# Antibody Fv mutations against a bacterial HIT family protein

Target, a bacterial HIT family protein: MPCPFCAMPVERVIAENESGFVIRDGFPVSPGHTLIIPHRHIGSFFELNQQERDDLFELLDQAKLVLDQEFKPNAYNIGINDGPAAGQTVPHLHIHLIPRFDGDMADPRGGVRYVIPEKADYWTAR

Starting Fv, numbered sequentially along each chain: VH: EVQLVESGGGLVQPGGSLRLSCAASGFTSILYYMHWVRQAPGKGLEWVASILPIIQMTYYADSVKGRFTISADTSKNTAYLQMNSLRAEDTAVYYCARSDFDIITFGQRGFEYWGQGTLVTVSS VL: DIQMTQSPSSLSASVGDRVTITCRASQSIDNSLAWYQQKPGKAPKLLIYSASKLQSGVPSRFSGSRSGTDFTLTISSLQPEDFATYYCQQRSRRKATYTFGQGTKVEIK

Predicted structure:
Amino acid sequence: MPCPFCAMPVERVIAENESGFVIRDGFPVSPGHTLIIPHRHIGSFFELNQQERDDLFELLDQAKLVLDQEFKPNAYNIGINDGPAAGQTVPHLHIHLIPRFDGDMADPRGGVRYVIPEKADYWTAR
Amino acid sequence: EVQLVESGGGLVQPGGSLRLSCAASGFTSILYYMHWVRQAPGKGLEWVASILPIIQMTYYADSVKGRFTISADTSKNTAYLQMNSLRAEDTAVYYCARSDFDIITFGQRGFEYWGQGTLVTVSS
Amino acid sequence: DIQMTQSPSSLSASVGDRVTITCRASQSIDNSLAWYQQKPGKAPKLLIYSASKLQSGVPSRFSGSRSGTDFTLTISSLQPEDFATYYCQQRSRRKATYTFGQGTKVEIK
């Protein structure tokens, strides 16, 4: 099966530059859930060269500006599942930009710490 | 009820400048592209430039880079094409066009909306 | 850069005929190809997007298909109002540039 990000229809692309492109996640966890993806088929953030890192972070900044205006979120989670042990299911690097809204969780504390749920909470007396 | 209206075309000498406008009305989406497409007399369509107005990101055909500048004023729902250093081969009808992103499919359907065009003639 | 080869450059047909127009991309890795109709003195009109999806308000006699890098526009039963020039369009990957085919003029006998 071809890589879904290598085969991503250009119609889906919101913005792009020399090193990568921006799309909305097809399975969003919040309104506006966005992916920043390198053009090159590489699986790991650590395989990027410096120019690619700079270019992808420029797209991340631009994607945030789009979301700020379109959805006006209160915050963001930003993350990468780098490798199968971290939950990567498509072996092509993608940076998640997840808008957050006041009240979308009863207690939003922990954030990315919930990758291991039983270790996430360090603030509750228990 | 949606509409695109171009203006600003006319007769200009080689080396001169013109600014085209594309006024949009009836649209509600803020995530969209505006495009300029030109057609020389008796010829086919040629894409010129595109802009994503929400962040002012621009793209240009090689034939116009350095000479043309696309811009947009979102408060006026208007896109512009500033054309400098005009050449005879820039003579064409210039159309503006628009692509919206669909909120369900997260994609564009090509150039869905078009104005009626404005004629630019570059001649001595 | 993607090169688009559209054929034929012109054709003549009678009302009721089945007409096919082909656009070949020098490379294409997805279905992001559109077809436009342009009548004399008018702006282009989107007919088909994503290679085969019919735009709203376009008659069902128009259809699009793909076989590899060959994309085809079909008019199943040509009508007098279908006298026009037809263009395919594809967007390049990575450069965000667009390329139109050179056009096919359809004349009604």
């Amino acid at each position: 099966m071809p890589c879904p990000f290598c085969a991503m229809p250009v119609e889906r692309v919101i913005a792009e530059n020399e090193s990568g492109f921006v799309i909305r996640d097809g399975f969003p966890v919040s309104p506006g859930h966005t992916l920043i993806i390198p053009h090159r088929h590489i699986g790991s953030f650590f395989e990027l060269n410096q120019q690619e890192r700079d270019d992808l972070f420029e797209l991340l900044d631009q994607a945030k500006l789009v979301l700020d205006q379109e959805f006006k979120p209160n915050a963001y989670n930003i993350g990468i599942n780098d490798g199968p042990a971290a939950g990567q299911t498509v072996p092509h690097l993608h940076i998640h930009l997840i808008p957050r809204f006041d009240g979308d969780m009863a207690d939003p504390r922990g954030g990315v710490r919930y990758v291991i749920p039983e270790k996430a909470d360090y603030w509750t007396a228990r | 009820e949606v509409q695109l209206v171009e203006s600003g075309g006319g007769l200009v000498q080689p080396g001169g400048s013109l600014r085209l406008s594309c006024a949009a009305s009836g649209f509600t989406s803020i995530l969209y592209y505006m495009h300029w497409v030109r057609q020389a007399p008796g010829k086919g369509l040629e894409w010129v430039a595109s802009i994503l107005p929400i962040i002012q990101m621009t793209y240009y055909a090689d034939s116009v880079k350095g000479r043309f500048t696309i811009s947009a004023d979102t408060s006026k729902n208007t896109a512009y094409l500033q054309m400098n250093s005009l050449r005879a081969e820039d003579t064409a009808v210039y159309y503006c066009a628009r692509s919206d992103f669909d909120i369900i499919t997260f994609g564009q359907r090509g150039f869905e909306y078009w104005g009626q065009g404005t004629l630019v003639t570059v001649s001595s | 850069d993607i090169q688009m080869t559209q054929s034929p450059s012109s054709l003549s047909a009678s009302v009721g005929d089945r007409v096919t127009i082909t656009c070949r991309a020098s490379q294409s890795i997805d279905n992001s190809l559109a077809w436009y109709q342009q009548k004399p003195g008018k702006a282009p009109k989107l007919l088909i997007y994503s290679a085969s999806k019919l735009q709203s308000g376009v008659p069902s006699r128009f259809s699009g298909s793909r076989s590899g890098t060959d994309f085809t526009l079909t008019i199943s039963s040509l009508q007098p109002e279908d006298f026009a020039t037809y263009y395919c369009q594809q967007r390049s990957r990575r450069k965000a540039t667009y390329t139109f085919g050179q056009g096919t003029k359809v004349e009604i006998k």

Nothing here comes from the lab: every structure and every effect on binding is a computed prediction.

## Heavy-chain L52S + Q108R, light-chain R91L

Q: Is heavy-chain L52S + Q108R + light-chain R91L predicted to strengthen binding?

A: No, it is far weaker than the starting design, the current lead. No reliable pose emerges. In the lead, heavy-chain L52 rests on target I14 and Q108 pairs backbones with target E11. Light-chain R91 hydrogen-bonds to target V10's backbone and salt-bridges target E16, which leucine cannot do.

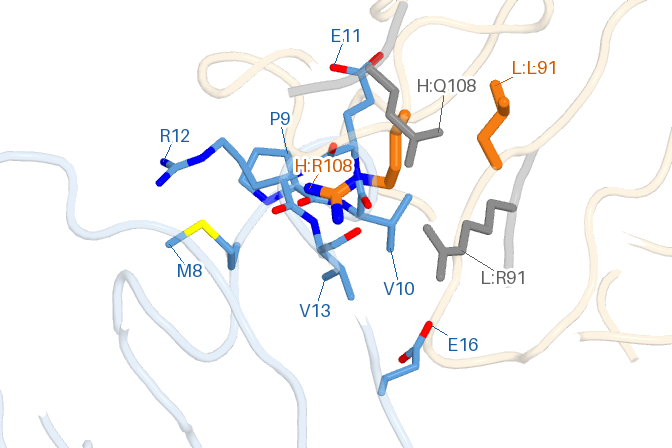
Light-chain R91L and heavy-chain Q108R overlaid on the lead's pose near target V10, E11 and E16, with old side chains gray, new ones orange and target residues blue. Each close-up shows one of several predicted models, with close polar atoms joined by dashes; the description keeps to bonds found in a majority of the models.

## Heavy-chain T105D, light-chain S50A

Q: Does predicted binding get worse or better with heavy-chain T105D + light-chain S50A?

A: Worse, most likely. Light-chain S50 hydrogen-bonds to target E11 through both backbone and side chain; alanine, lacking the hydroxyl, only grazes it. That seems the likelier cause, since heavy-chain position 105 just brushes target R12 either way.

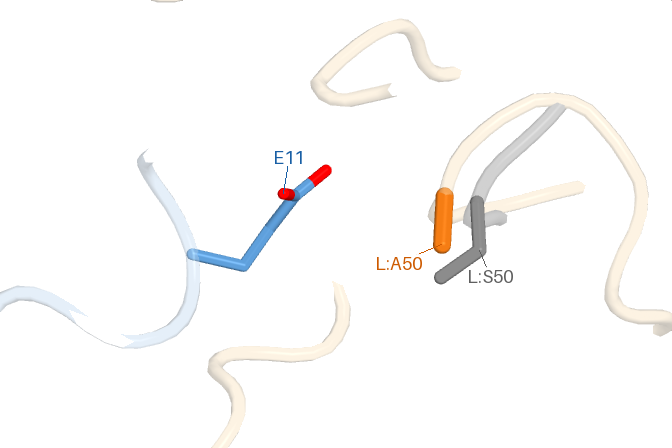
Light-chain S50A beside target E11.

## Heavy-chain L52T + F101Y + F106T

Q: How does heavy-chain L52T + F101Y + F106T look for predicted binding?

A: Very poor; it deteriorates sharply. T52 loses target I14. Y101 trades packing on target V13 for a hydrogen bond to target R12's backbone, while T106 adds a bond to R12 but gives up target R24. Heavy-chain I55 also leaves target L65 and V66. The new polar contacts apparently cannot replace the lost packing.

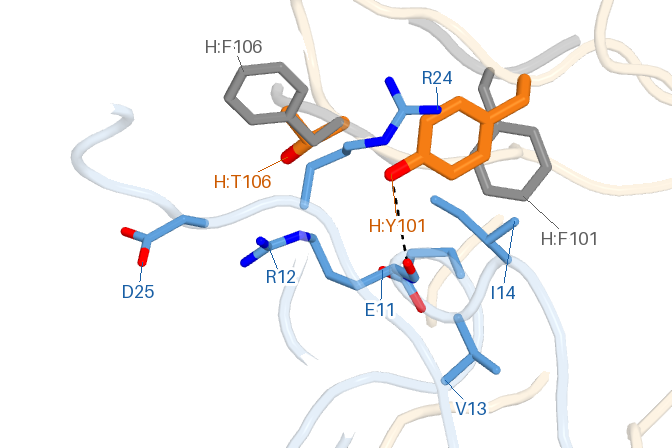
Heavy-chain F106T and F101Y near target R12, V13, I14 and R24.

## Heavy-chain F106M, light-chain S50T

Q: Is heavy-chain F106M + light-chain S50T a stronger binder in the prediction?

A: No, it binds about as well, so the lead stays. Flexible heavy-chain M106 keeps phenylalanine's contacts with target R12 and R24 and reaches target G26. Light-chain T50 loses the backbone bond to target E11, but its hydroxyl preserves the other.

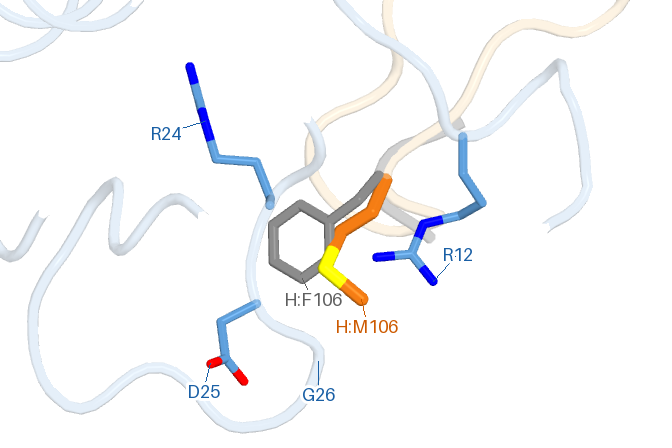
Heavy-chain F106M among target R12, R24 and G26.

## Heavy-chain I54L + F106M, light-chain S32V

Q: Is binding expected to worsen or improve with heavy-chain I54L + F106M + light-chain S32V?

A: To worsen. Heavy-chain L54 retains isoleucine's contacts with target V66 and Q69, and M106 sits as in the previous candidate. Suspicion falls on light-chain S32V: serine hydrogen-bonds to the backbone of target V10 and E11, whereas nonpolar valine makes no lasting contact.

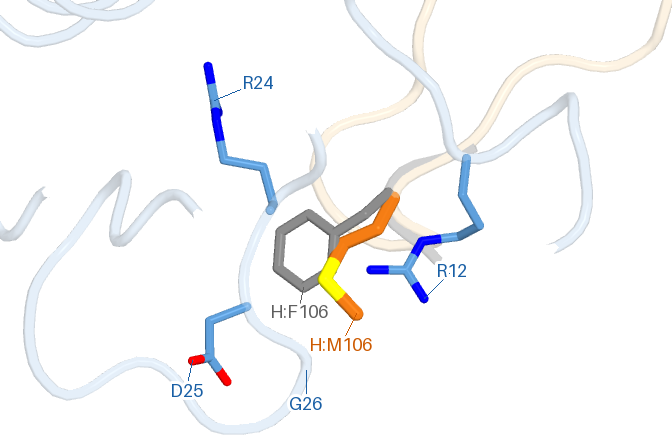
Heavy-chain F106M near target R12, R24, D25 and G26.

## Heavy-chain I30H, light-chain R91Y

Q: What is the binding outlook for heavy-chain I30H + light-chain R91Y?

A: Very poor; predicted binding falls steeply, with no dependable pose. Heavy-chain I30 normally lies against target Q69 and E70. At light-chain position 91, tyrosine brings a rigid, uncharged ring where arginine meets target V10 and E16. Either change could be responsible.

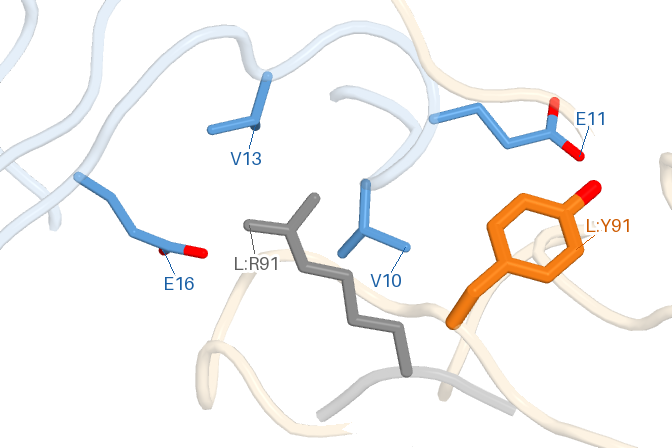
Light-chain R91Y overlaid on the lead's pose near target V10 and E16.

## Light-chain S50A + R93I

Q: Does light-chain S50A + R93I make a stronger predicted binder?

A: No, a much weaker one. A50 again forfeits the bonds to target E11. I93 packs against target V10 and V13 but loses arginine's hydrogen bonds to the backbone of target C6 and M8. Light-chain D30 loses target P9 and V10, suggesting that the polar network along this stretch loosens.

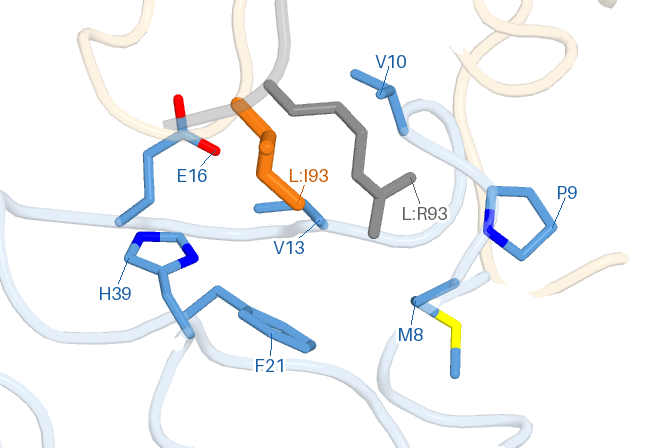
Light-chain R93I near target M8, V10 and V13.

## Heavy-chain F106K, light-chain R91K

Q: Does modelled binding get worse or better with heavy-chain F106K + light-chain R91K?

A: Most likely neither. Heavy-chain K106 keeps target R12 and R24 and extends to target D25 and G26. Light-chain K91 still packs on target V10 but loses its hydrogen bond and the salt bridge to target E16. That bridge therefore seems dispensable, unless K106 compensates.

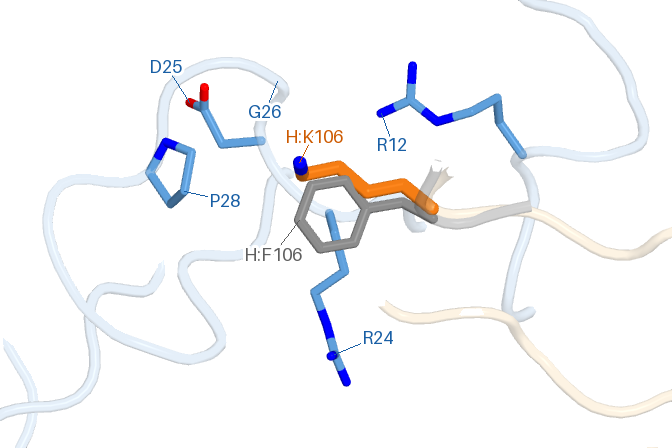
Heavy-chain F106K among target R12, R24, D25 and G26.

## Heavy-chain I54M, light-chain S32N

Q: How does heavy-chain I54M + light-chain S32N look for binding?

A: Poor; predicted binding deteriorates. Heavy-chain M54 preserves the contacts with target V66 and Q69. Light-chain N32 keeps the bond to target V10 but loses target E11, and neighboring D30 lets go of target P9 and V10. Asparagine may be too large for serine's place.

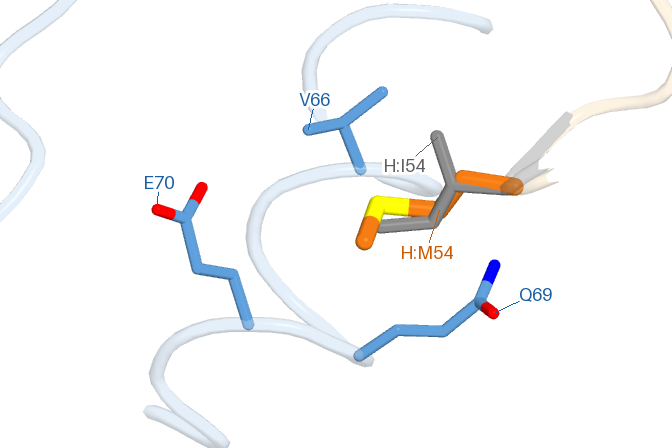
Heavy-chain I54M beside target V66, Q69 and E70.

## Heavy-chain I55K + Y59G, light-chain R94E

Q: Is heavy-chain I55K + Y59G + light-chain R94E predicted to bind more strongly?

A: No, far more weakly, and no convincing pose forms. Heavy-chain I55K puts charge where isoleucine covers target Q62, L65 and V66, and Y59G removes the side chain that hydrogen-bonds to target E16's backbone. Light-chain R94E reverses a charge beside target H39. Their effects cannot be separated.

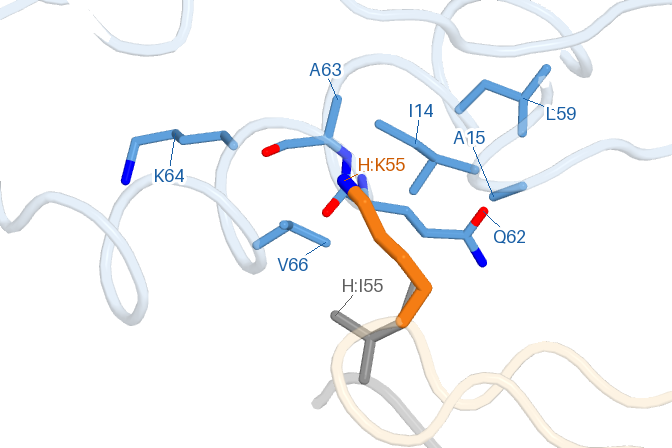
Heavy-chain I55K overlaid on the lead's pose near target Q62 and V66.

## Heavy-chain M57L, light-chain R94G

Q: Does predicted binding get worse or better with heavy-chain M57L + light-chain R94G?

A: Better, most likely, and this candidate becomes the current lead. Heavy-chain L57 packs on target A15 and Q62 as methionine does. Light-chain G94 gives up target H39 and gains a backbone hydrogen bond to target E16, perhaps because glycine lets the loop bend closer. Neither mutation is tested alone.

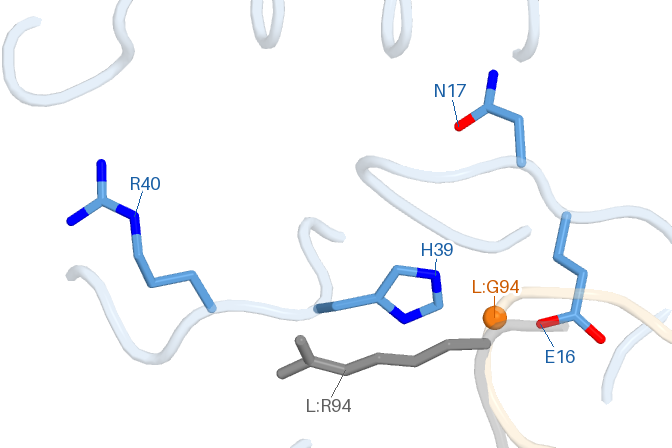
Light-chain R94G near target E16 and H39.

## Heavy-chain Q108F, light-chain S92G + A96F

Q: How does heavy-chain Q108F + light-chain S92G + A96F look for binding?

A: Promising: predicted binding improves, and all three join the lead. Heavy-chain F108 keeps the backbone pairing with target E11 and adds nonpolar packing on target I14. Light-chain G92 and F96 make only glancing contact, but nearby K95 gains a backbone bond to target E16. Both new packing and a reshaped loop could contribute.

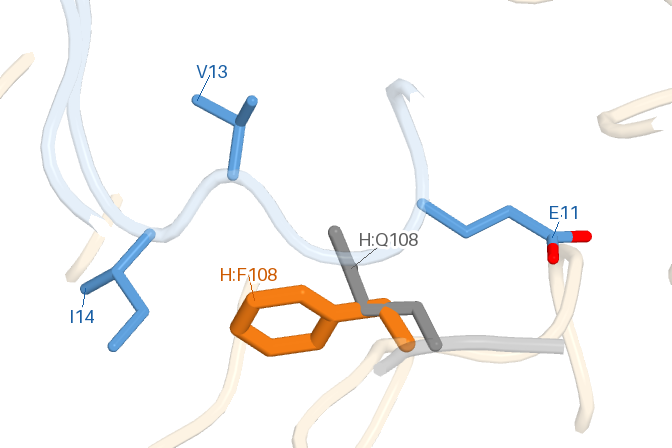
Heavy-chain Q108F beside target E11, V13 and I14.

## Heavy-chain Y33E + I54L, light-chain N31Y

Q: Is heavy-chain Y33E + I54L + light-chain N31Y a stronger predicted binder?

A: No, it is far weaker than the current lead, and its pose is uncertain. Heavy-chain Y33 hydrogen-bonds to target I14's backbone, and glutamate would put a charge beside that nonpolar residue. Heavy-chain L54 keeps its contacts in an earlier candidate, so Y33E, or the bulk of light-chain Y31 near target E11, seems more suspect.

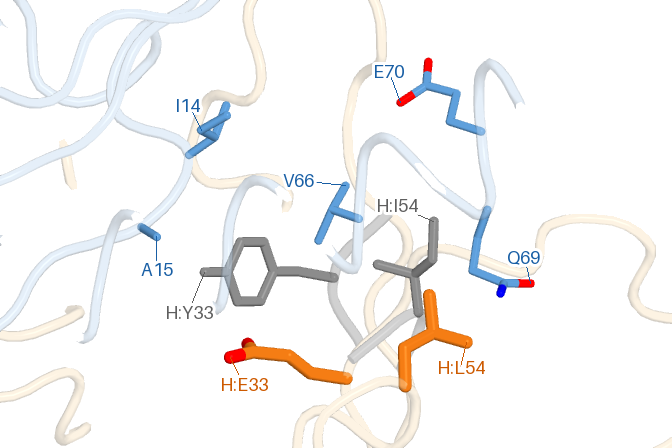
Heavy-chain I54L and Y33E near target I14, V66 and Q69.

## Heavy-chain F106L, light-chain D30E + L33I

Q: Is binding expected to worsen or improve with heavy-chain F106L + light-chain D30E + L33I?

A: Most likely neither, so the lead stays. Heavy-chain L106 keeps target R24 and trades target G26 for packing and a backbone bond at target R12. Light-chain E30 loses target P9 and V10, I33 stays peripheral, and S32 and S50 each lose a bond to target E11. The contacts do not clearly explain why these losses are tolerated.

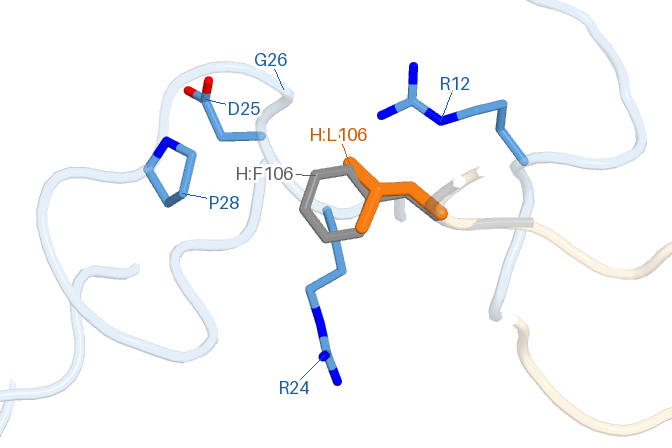
Heavy-chain F106L among target R12, R24 and G26.

## Heavy-chain L52M + I54N, light-chain Y49F

Q: What is the binding outlook for heavy-chain L52M + I54N + light-chain Y49F?

A: Very poor; predicted binding drops sharply. Heavy-chain N54 adds a hydrogen bond to target Q69 but abandons target V66. Heavy-chain M52 gains target I14 while F108 loses it, and light-chain F49 loses a faint contact with target E11. Disturbed nonpolar packing is a plausible cause.

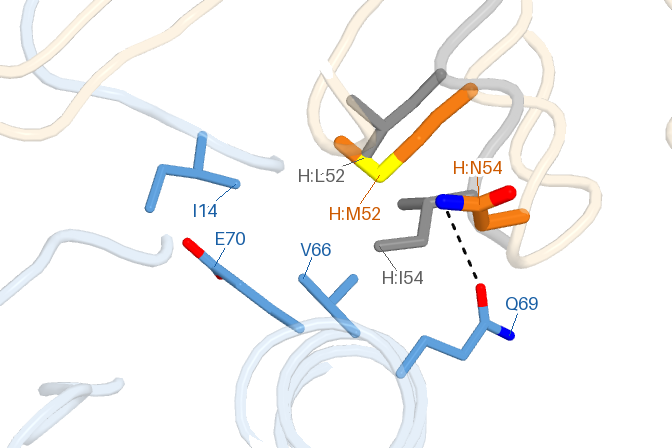
Heavy-chain I54N and L52M near target I14, V66 and Q69.

## Heavy-chain Y59F + F106R, light-chain D30L

Q: Is heavy-chain Y59F + F106R + light-chain D30L predicted to strengthen binding?

A: No, it is much weaker, with no trustworthy pose. Heavy-chain Y59F removes the hydroxyl that bonds to target E16's backbone, and light-chain D30L removes a polar partner of target V10. Heavy-chain R106 might repel target R24, though lysine's earlier tolerance argues against charge alone.

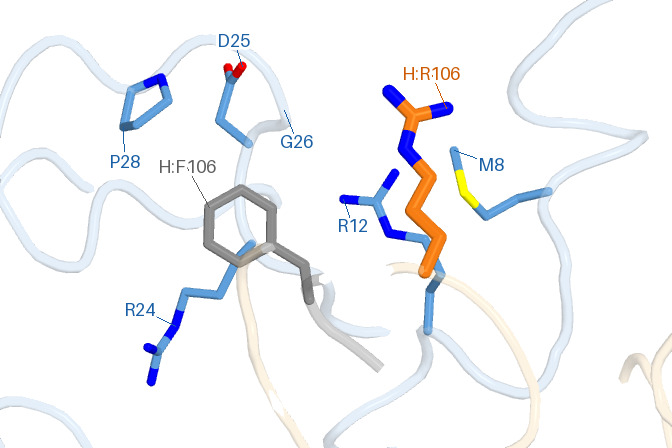
Heavy-chain F106R overlaid on the lead's pose near target R12, R24 and G26.

## What this target wants from a binder

The best design carries heavy-chain M57L + Q108F and light-chain S92G + R94G + A96F. It has a confidently modelled interface and is predicted to bind far better than the start.

Final sequence: VH: EVQLVESGGGLVQPGGSLRLSCAASGFTSILYYMHWVRQAPGKGLEWVASILPIIQLTYYADSVKGRFTISADTSKNTAYLQMNSLRAEDTAVYYCARSDFDIITFGFRGFEYWGQGTLVTVSS VL: DIQMTQSPSSLSASVGDRVTITCRASQSIDNSLAWYQQKPGKAPKLLIYSASKLQSGVPSRFSGSRSGTDFTLTISSLQPEDFATYYCQQRGRGKFTYTFGQGTKVEIK

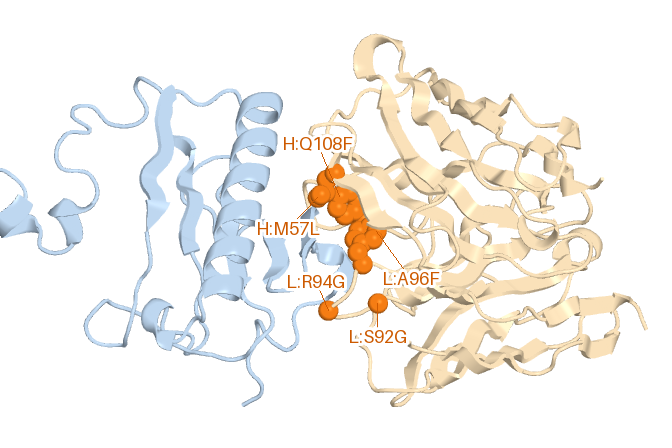
The final complex, with the target pale blue, the binder pale orange and side chains that differ from the start as orange spheres.

The predictions favor nonpolar cover for target I14, A15, L65 and V66, supplied by heavy-chain I54, I55, L57, F101 and F108. Heavy-chain position 106, against target R24, is more permissive, accepting methionine, leucine or lysine in the combinations tried.

They also favor hydrogen bonds along target C6 to E16. These come from small hydroxyl side chains at light-chain 32 and 50, arginine at light-chain 93, and tyrosines at heavy-chain 33 and 59. Target E16 additionally receives backbone bonds from light-chain G94 and K95 and a salt bridge from R91, where lysine is also tolerated.

The changes to avoid appear to be polar or charged residues on the nonpolar patch, nonpolar replacements for those hydrogen-bonding side chains, and loss of the positive charge at light-chain 91. Because every candidate combines mutations, each single-position preference remains an inference.